# Minibinder variants against a bacterial toxin 28 domain

A tryptophan near the C-terminus of the target, a bacterial toxin 28 domain-containing protein, marked a site that also held acidic side chains and two loop tyrosines. The starting design, a 64-residue minibinder, faced this site with two helices and the loop between them.

Target sequence: MKAANKIKYIESLLTPAQKKSIKRIDNNIQDHLTDGDFSGTKRDLEGNPVPKKGQPGKYWNHLDEMLNTYQSLNNSTRSIENSLTNPNLDKKVRVYLESKLKEANLQINKIEDLFDDYGGIQNWIKK

Starting binder sequence: DREFADLTRDKTRTSREDRRAYRRFRRALRHGAGPGSPEGRARRQALREYAAARRAYKRYVASQ

All structures and binding outcomes described here were computed, and none was measured. Each candidate was made from the best design so far and compared with it. Substitutions always refer to the binder.

## The W124 rim and the Y59 loop

The first candidate carried D18L, at a helix 1 aspartate that only grazed target W124. Predicted binding stayed about the same, and the substitution was not kept. The leucine lay against target Y118 and W124, while binder S15 lost a hydrogen bond and binder R43 traded one backbone partner for another. These shifts may have offset the added hydrophobic contact.

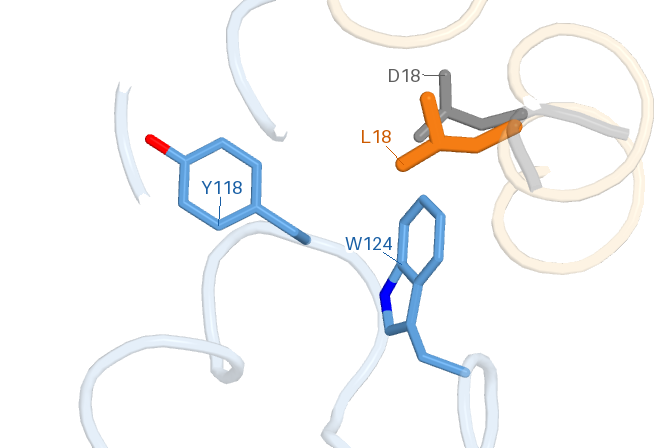
D18L beside target Y118 and W124, with the old side chain in gray, the new one in orange and target residues in blue. The close-ups each come from a single predicted structure, whose polar contacts are dashed; the text counts only contacts that most of the models share.

D18V replaced the same aspartate at the edge of target W124. This too made no appreciable predicted difference, so D18 stayed. Valine rested on W124, and contacts elsewhere were both gained and lost. Hydrophobic character alone seemed to offer little at this position.

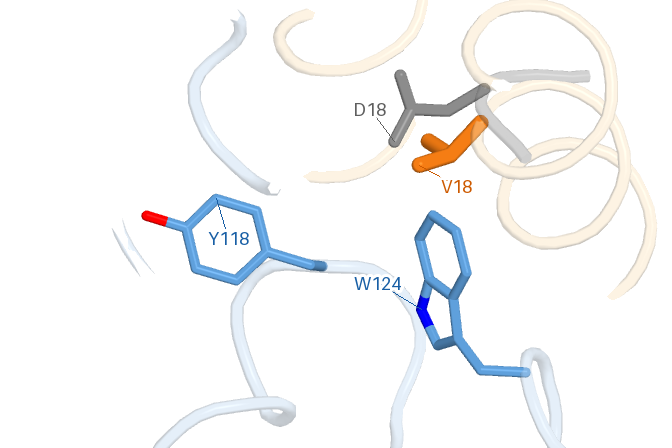
D18V with target Y118 and W124.

In the binder's loop, P35Y replaced a proline that leaned on target Y59. The result was a predicted loss, and proline was retained. The variant could not be placed reliably, so its contacts were unknown. Proline restricts the backbone and may have held the loop in a shape that suited Y59.

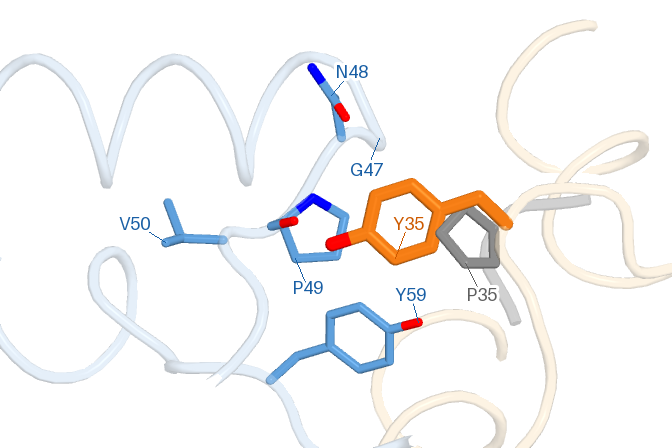
P35Y laid onto the earlier design's pose, with target G47, N48, P49, V50 and Y59.

The next candidate combined R16Y and D18L, whose original residues brushed target N123 and W124 respectively. The pair was expected neither to help nor to hurt and was set aside. The contacts matched those of D18L alone, and the tyrosine remained at the fringe of N123, apparently adding nothing.

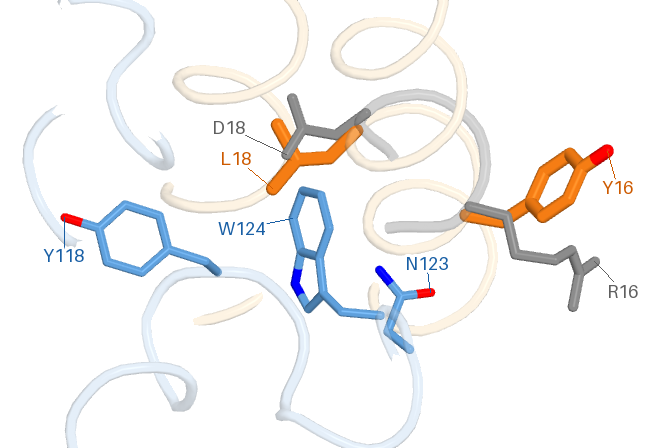
R16Y and D18L with target Y118, N123 and W124.

## Helix 1 and the surface around N123 and W124

S15I replaced a serine that hydrogen-bonded to target N123. It brought a large predicted gain and became the best design so far. Isoleucine settled against target G119 and N123. Elsewhere, binder R44 gained a hydrogen bond to the backbone of target G47, and binder R19 lost its packing with target W124. Glycine leaves the backbone exposed, and covering that surface with a nonpolar side chain was probably worth more than a polar bond that water could also supply.

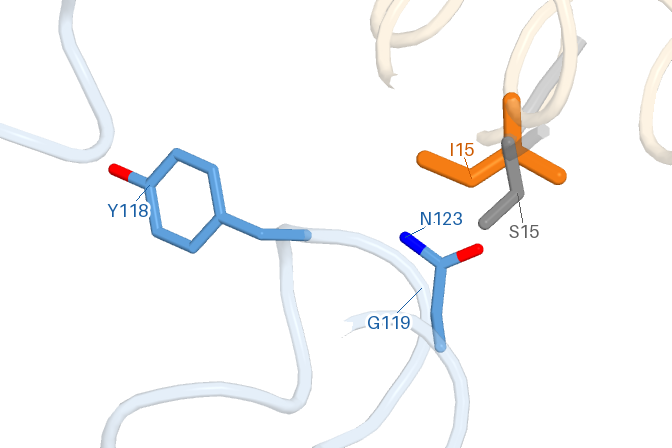
S15I with target Y118, G119 and N123.

One helical turn along, R19V removed an arginine that also hydrogen-bonded to target N123. This was expected to help and was carried forward. Valine sat against target W124, binder I15 reached target Y118, and binder Y22 gained hydrogen bonds to target N61 and D64. A compact nonpolar residue may have suited the indole ring while letting its neighbours seat better.

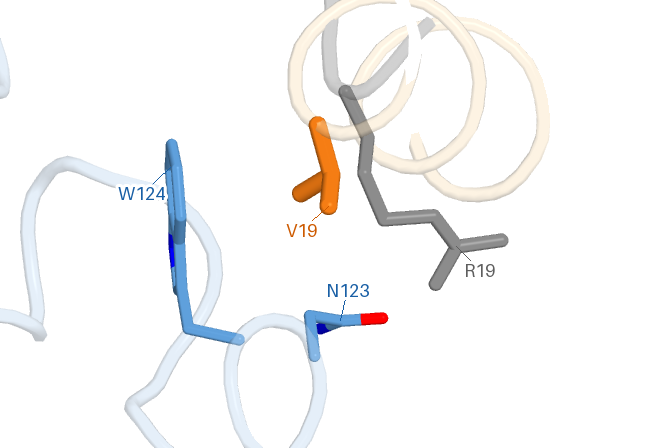
R19V with target N123 and W124.

V19W then put tryptophan in place of the valine resting on target W124. A large predicted loss followed, and valine stayed. No dependable binding arrangement emerged. The likeliest explanation was that a rigid double ring could neither fit where valine did nor bend away as arginine could.

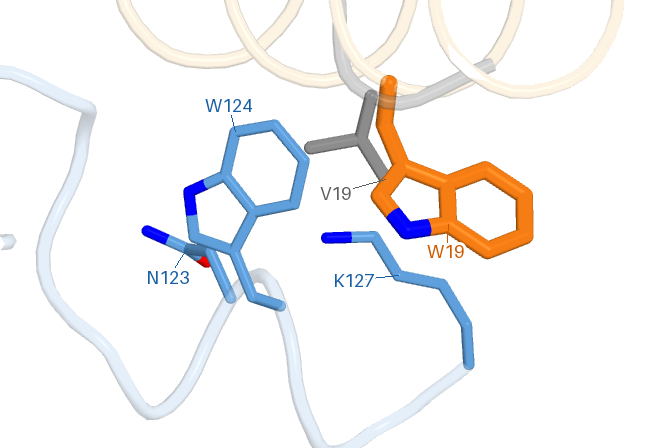
V19W with target N123, W124 and K127.

I15M changed the isoleucine that covered target Y118, G119 and N123. It was expected to hurt badly and was dropped. Of those contacts, methionine kept only N123. Although also hydrophobic, its flexible, unbranched chain seemed a poorer match for this surface.

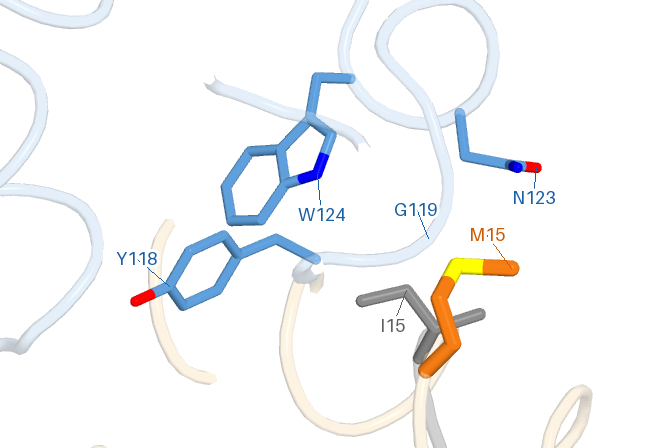
I15M with target Y118, G119, N123 and W124.

Y22R replaced a tyrosine that lay against target L63, D64 and W124 and hydrogen-bonded to N61 and D64. The predicted loss was large, so tyrosine remained. The variant's position on the target was too uncertain to assign contacts. Despite the acidic residues nearby, a positive charge presumably could not stand in for a ring that offered both packing and a hydroxyl group.

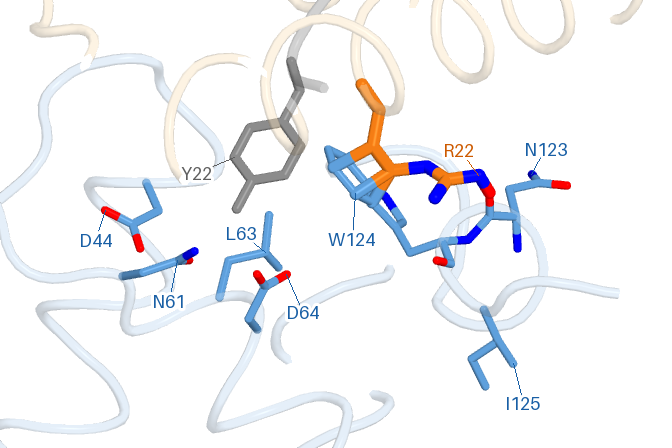
Y22R among target residues including D44, N61, L63, D64 and W124.

Near the binder's N-terminus, D6R reversed the charge of a residue with no lasting target contact. It gave a predicted gain and joined S15I and R19V in the best design so far. Arginine made no lasting contact either, so contacts did not explain the result. Longer-range attraction to the acidic site was one possibility.

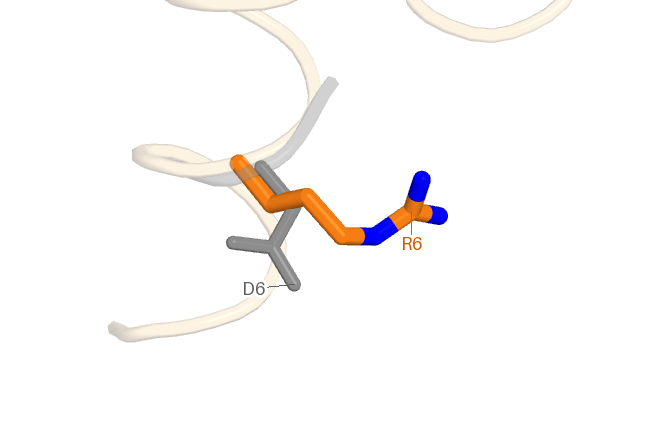
D6R, with no target residue close enough to be drawn.

## Helix 2 and the target's D44–G47 and D117–G119 stretches

Y50M replaced a tyrosine that rested on target Y118 and G119 and hydrogen-bonded to the G119 backbone. The prediction was essentially unchanged, and the substitution was not adopted. Methionine retained only the Y118 contact, while binder I15 lost its own contact with that residue. The tyrosine's hydrogen bond therefore appeared dispensable.

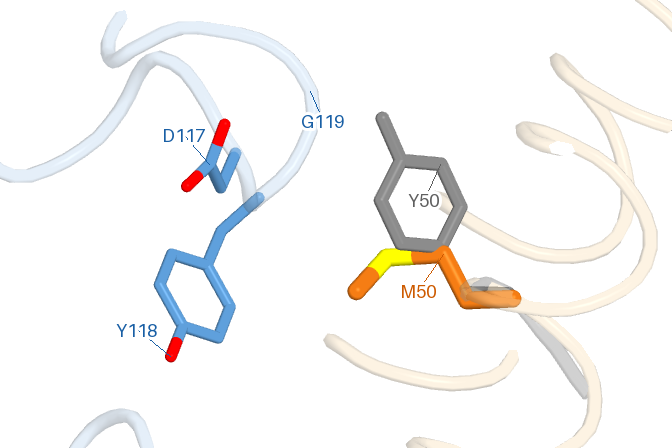
Y50M with target D117, Y118 and G119.

Another candidate paired I15L with R43H. The isoleucine had covered target Y118, G119 and N123, and the arginine had hydrogen-bonded to the backbone of target D44 and L45. Together the substitutions were expected to help, and both were kept. Leucine held on to G119 and N123, whereas histidine only skimmed target D44 through G47. Binder F25 and R44 both gained contact with G47, R44 also through a backbone hydrogen bond. That tighter fit may have contributed, but neither substitution was tried alone, so neither could be credited.

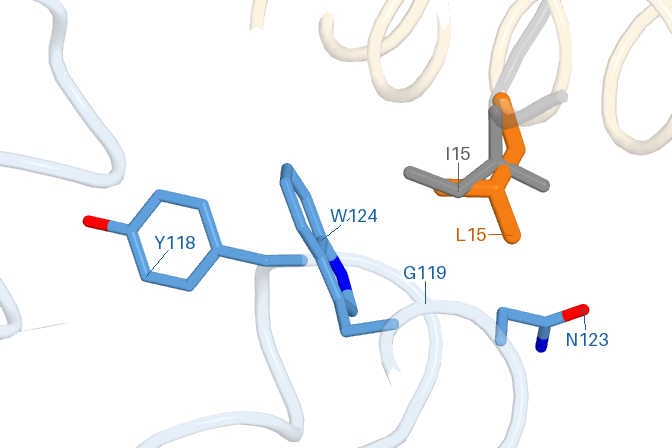
I15L with target Y118, G119, N123 and W124.

A51Q lengthened an alanine that had no consistent contact with the target. Predicted binding held level, and alanine stayed. Glutamine formed a hydrogen bond to the backbone of target D117, and binder Y50 gained packing with target G119. The new bond perhaps only repaid the cost of ordering a flexible side chain and stripping its water.

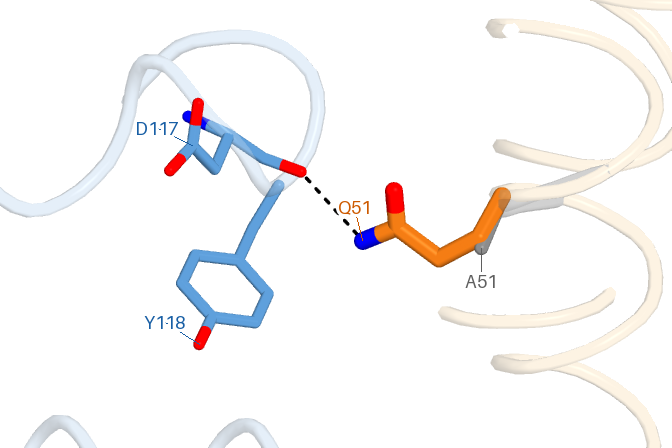
A51Q with target D117 and Y118.

Y50F removed the hydroxyl from the tyrosine that touched target Y118 and hydrogen-bonded to the G119 backbone. There was no clear predicted gain or loss, and Y50 was retained. Phenylalanine lay against both target residues without the hydrogen bond. As with methionine, nonpolar contact with Y118 seemed sufficient.

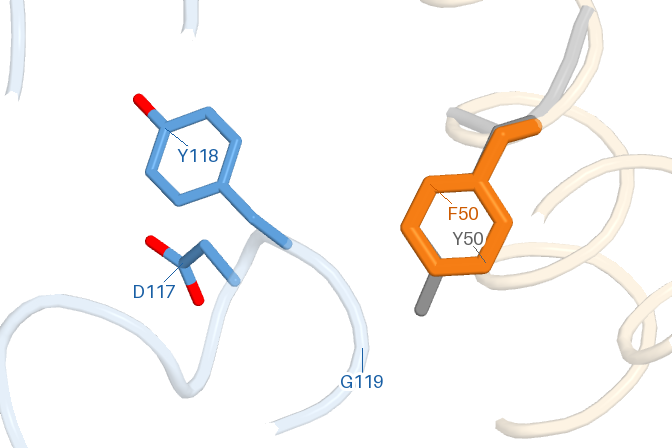
Y50F with target D117, Y118 and G119.

## The acidic patch around N61

R26D came together with the reversion H43R. Binder R26 had formed a salt bridge with target D44, hydrogen-bonded to the W60 backbone and rested on N61, while binder H43 had only glancing contacts. The candidate showed a large predicted loss and was discarded. R43 regained its backbone bonds to target D44 and L45, but binder F25 and R44 lost interactions with target G47. The new aspartate hydrogen-bonded to N61 and sat close to the negative charge of target D64. Trading a salt bridge for repulsion was a plausible cause, although the two substitutions were not separated.

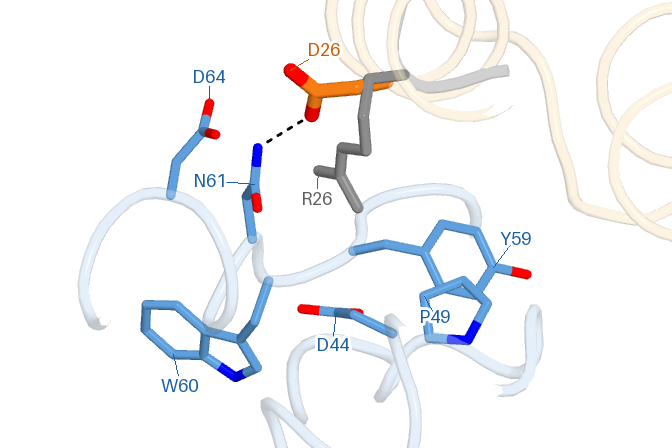
R26D among target residues including D44, W60, N61 and D64.

Y22L replaced the tyrosine that now touched target D44, L63 and W124 and hydrogen-bonded to N61. It was expected to hurt and was not kept. Leucine met target L45 and W124 but missed the other three partners, and a new bond from binder R26 to N61 apparently did not compensate. Together with Y22R, this suggested that the position favored tyrosine's ring and polar tip.

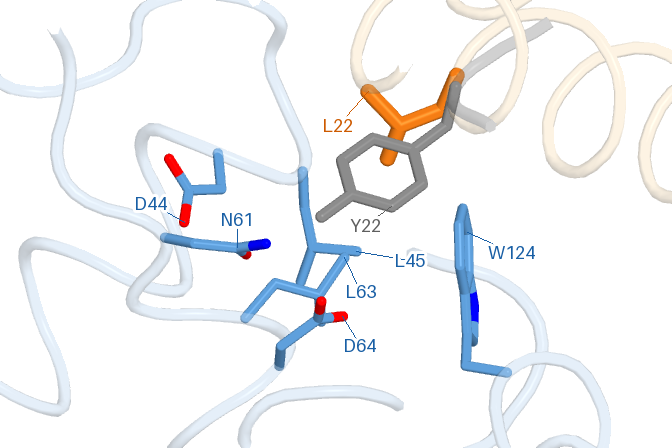
Y22L with target D44, L45, N61, L63, D64 and W124.

## The edge beside Y59

G34R added a side chain to a binder loop glycine that lightly touched target Y59. The predicted effect was neutral, and glycine stayed. Arginine made only passing contact with target G57 and Y59, probably remaining mostly in solvent.

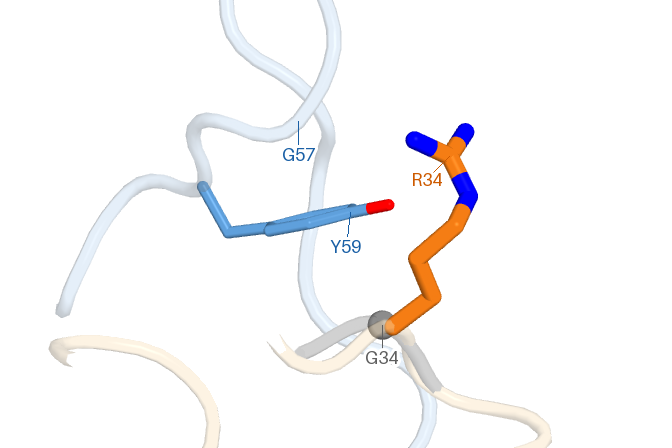
G34R with target G57 and Y59.

L29I altered the branching of a leucine that leaned on target Y59. Expected binding scarcely moved, and leucine was retained. Isoleucine made the same contact, suggesting that this ring accepted either shape.

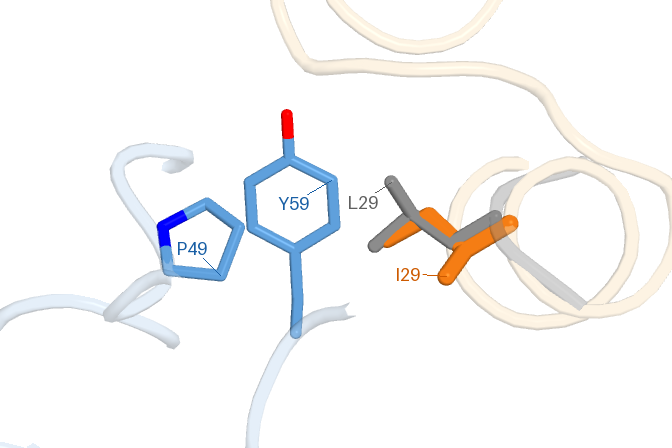
L29I with target P49 and Y59.

## The whole interface

The best design overall came from the I15L and R43H candidate. It differed from the start by D6R, S15L, R19V and R43H, which together gave a large predicted gain and a confidently modelled interface.

Final binder sequence: DREFARLTRDKTRTLREDVRAYRRFRRALRHGAGPGSPEGRAHRQALREYAAARRAYKRYVASQ

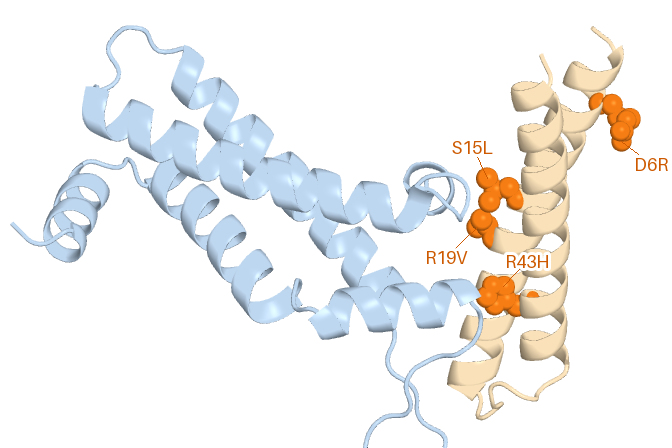
The final complex, with the target in pale blue, the binder in pale orange and side chains that differ from the start as orange spheres.

The predictions favored a branched nonpolar residue at binder position 15, over target G119 and N123, and a compact one at 19, against target W124. They preferred tyrosine at 22 to span target N61, L63 and W124. Arginine at 26, paired with target D44, and histidine at 43 were supported only by double substitutions. Arginine at 6 was favored without any direct contact.

Binder F25, L29 and P35 covered target G47, P49 and Y59. Binder L47 and Y50 covered target Y118, with methionine or phenylalanine also tolerated at 50. Binder R23 and R54 formed salt bridges with target D64 and D117, and binder R44 bonded to the G47 backbone, though these three arginines were never varied.

The predictions argued against methionine at binder position 15, tryptophan at 19, arginine or leucine at 22, tyrosine in place of P35 and, probably, a negative charge at 26. Extra contacts from positions 18 and 51 brought no predicted benefit, so side-chain shape and chemistry along the contacting face of helix 1 appeared to matter more than simply touching more of the target.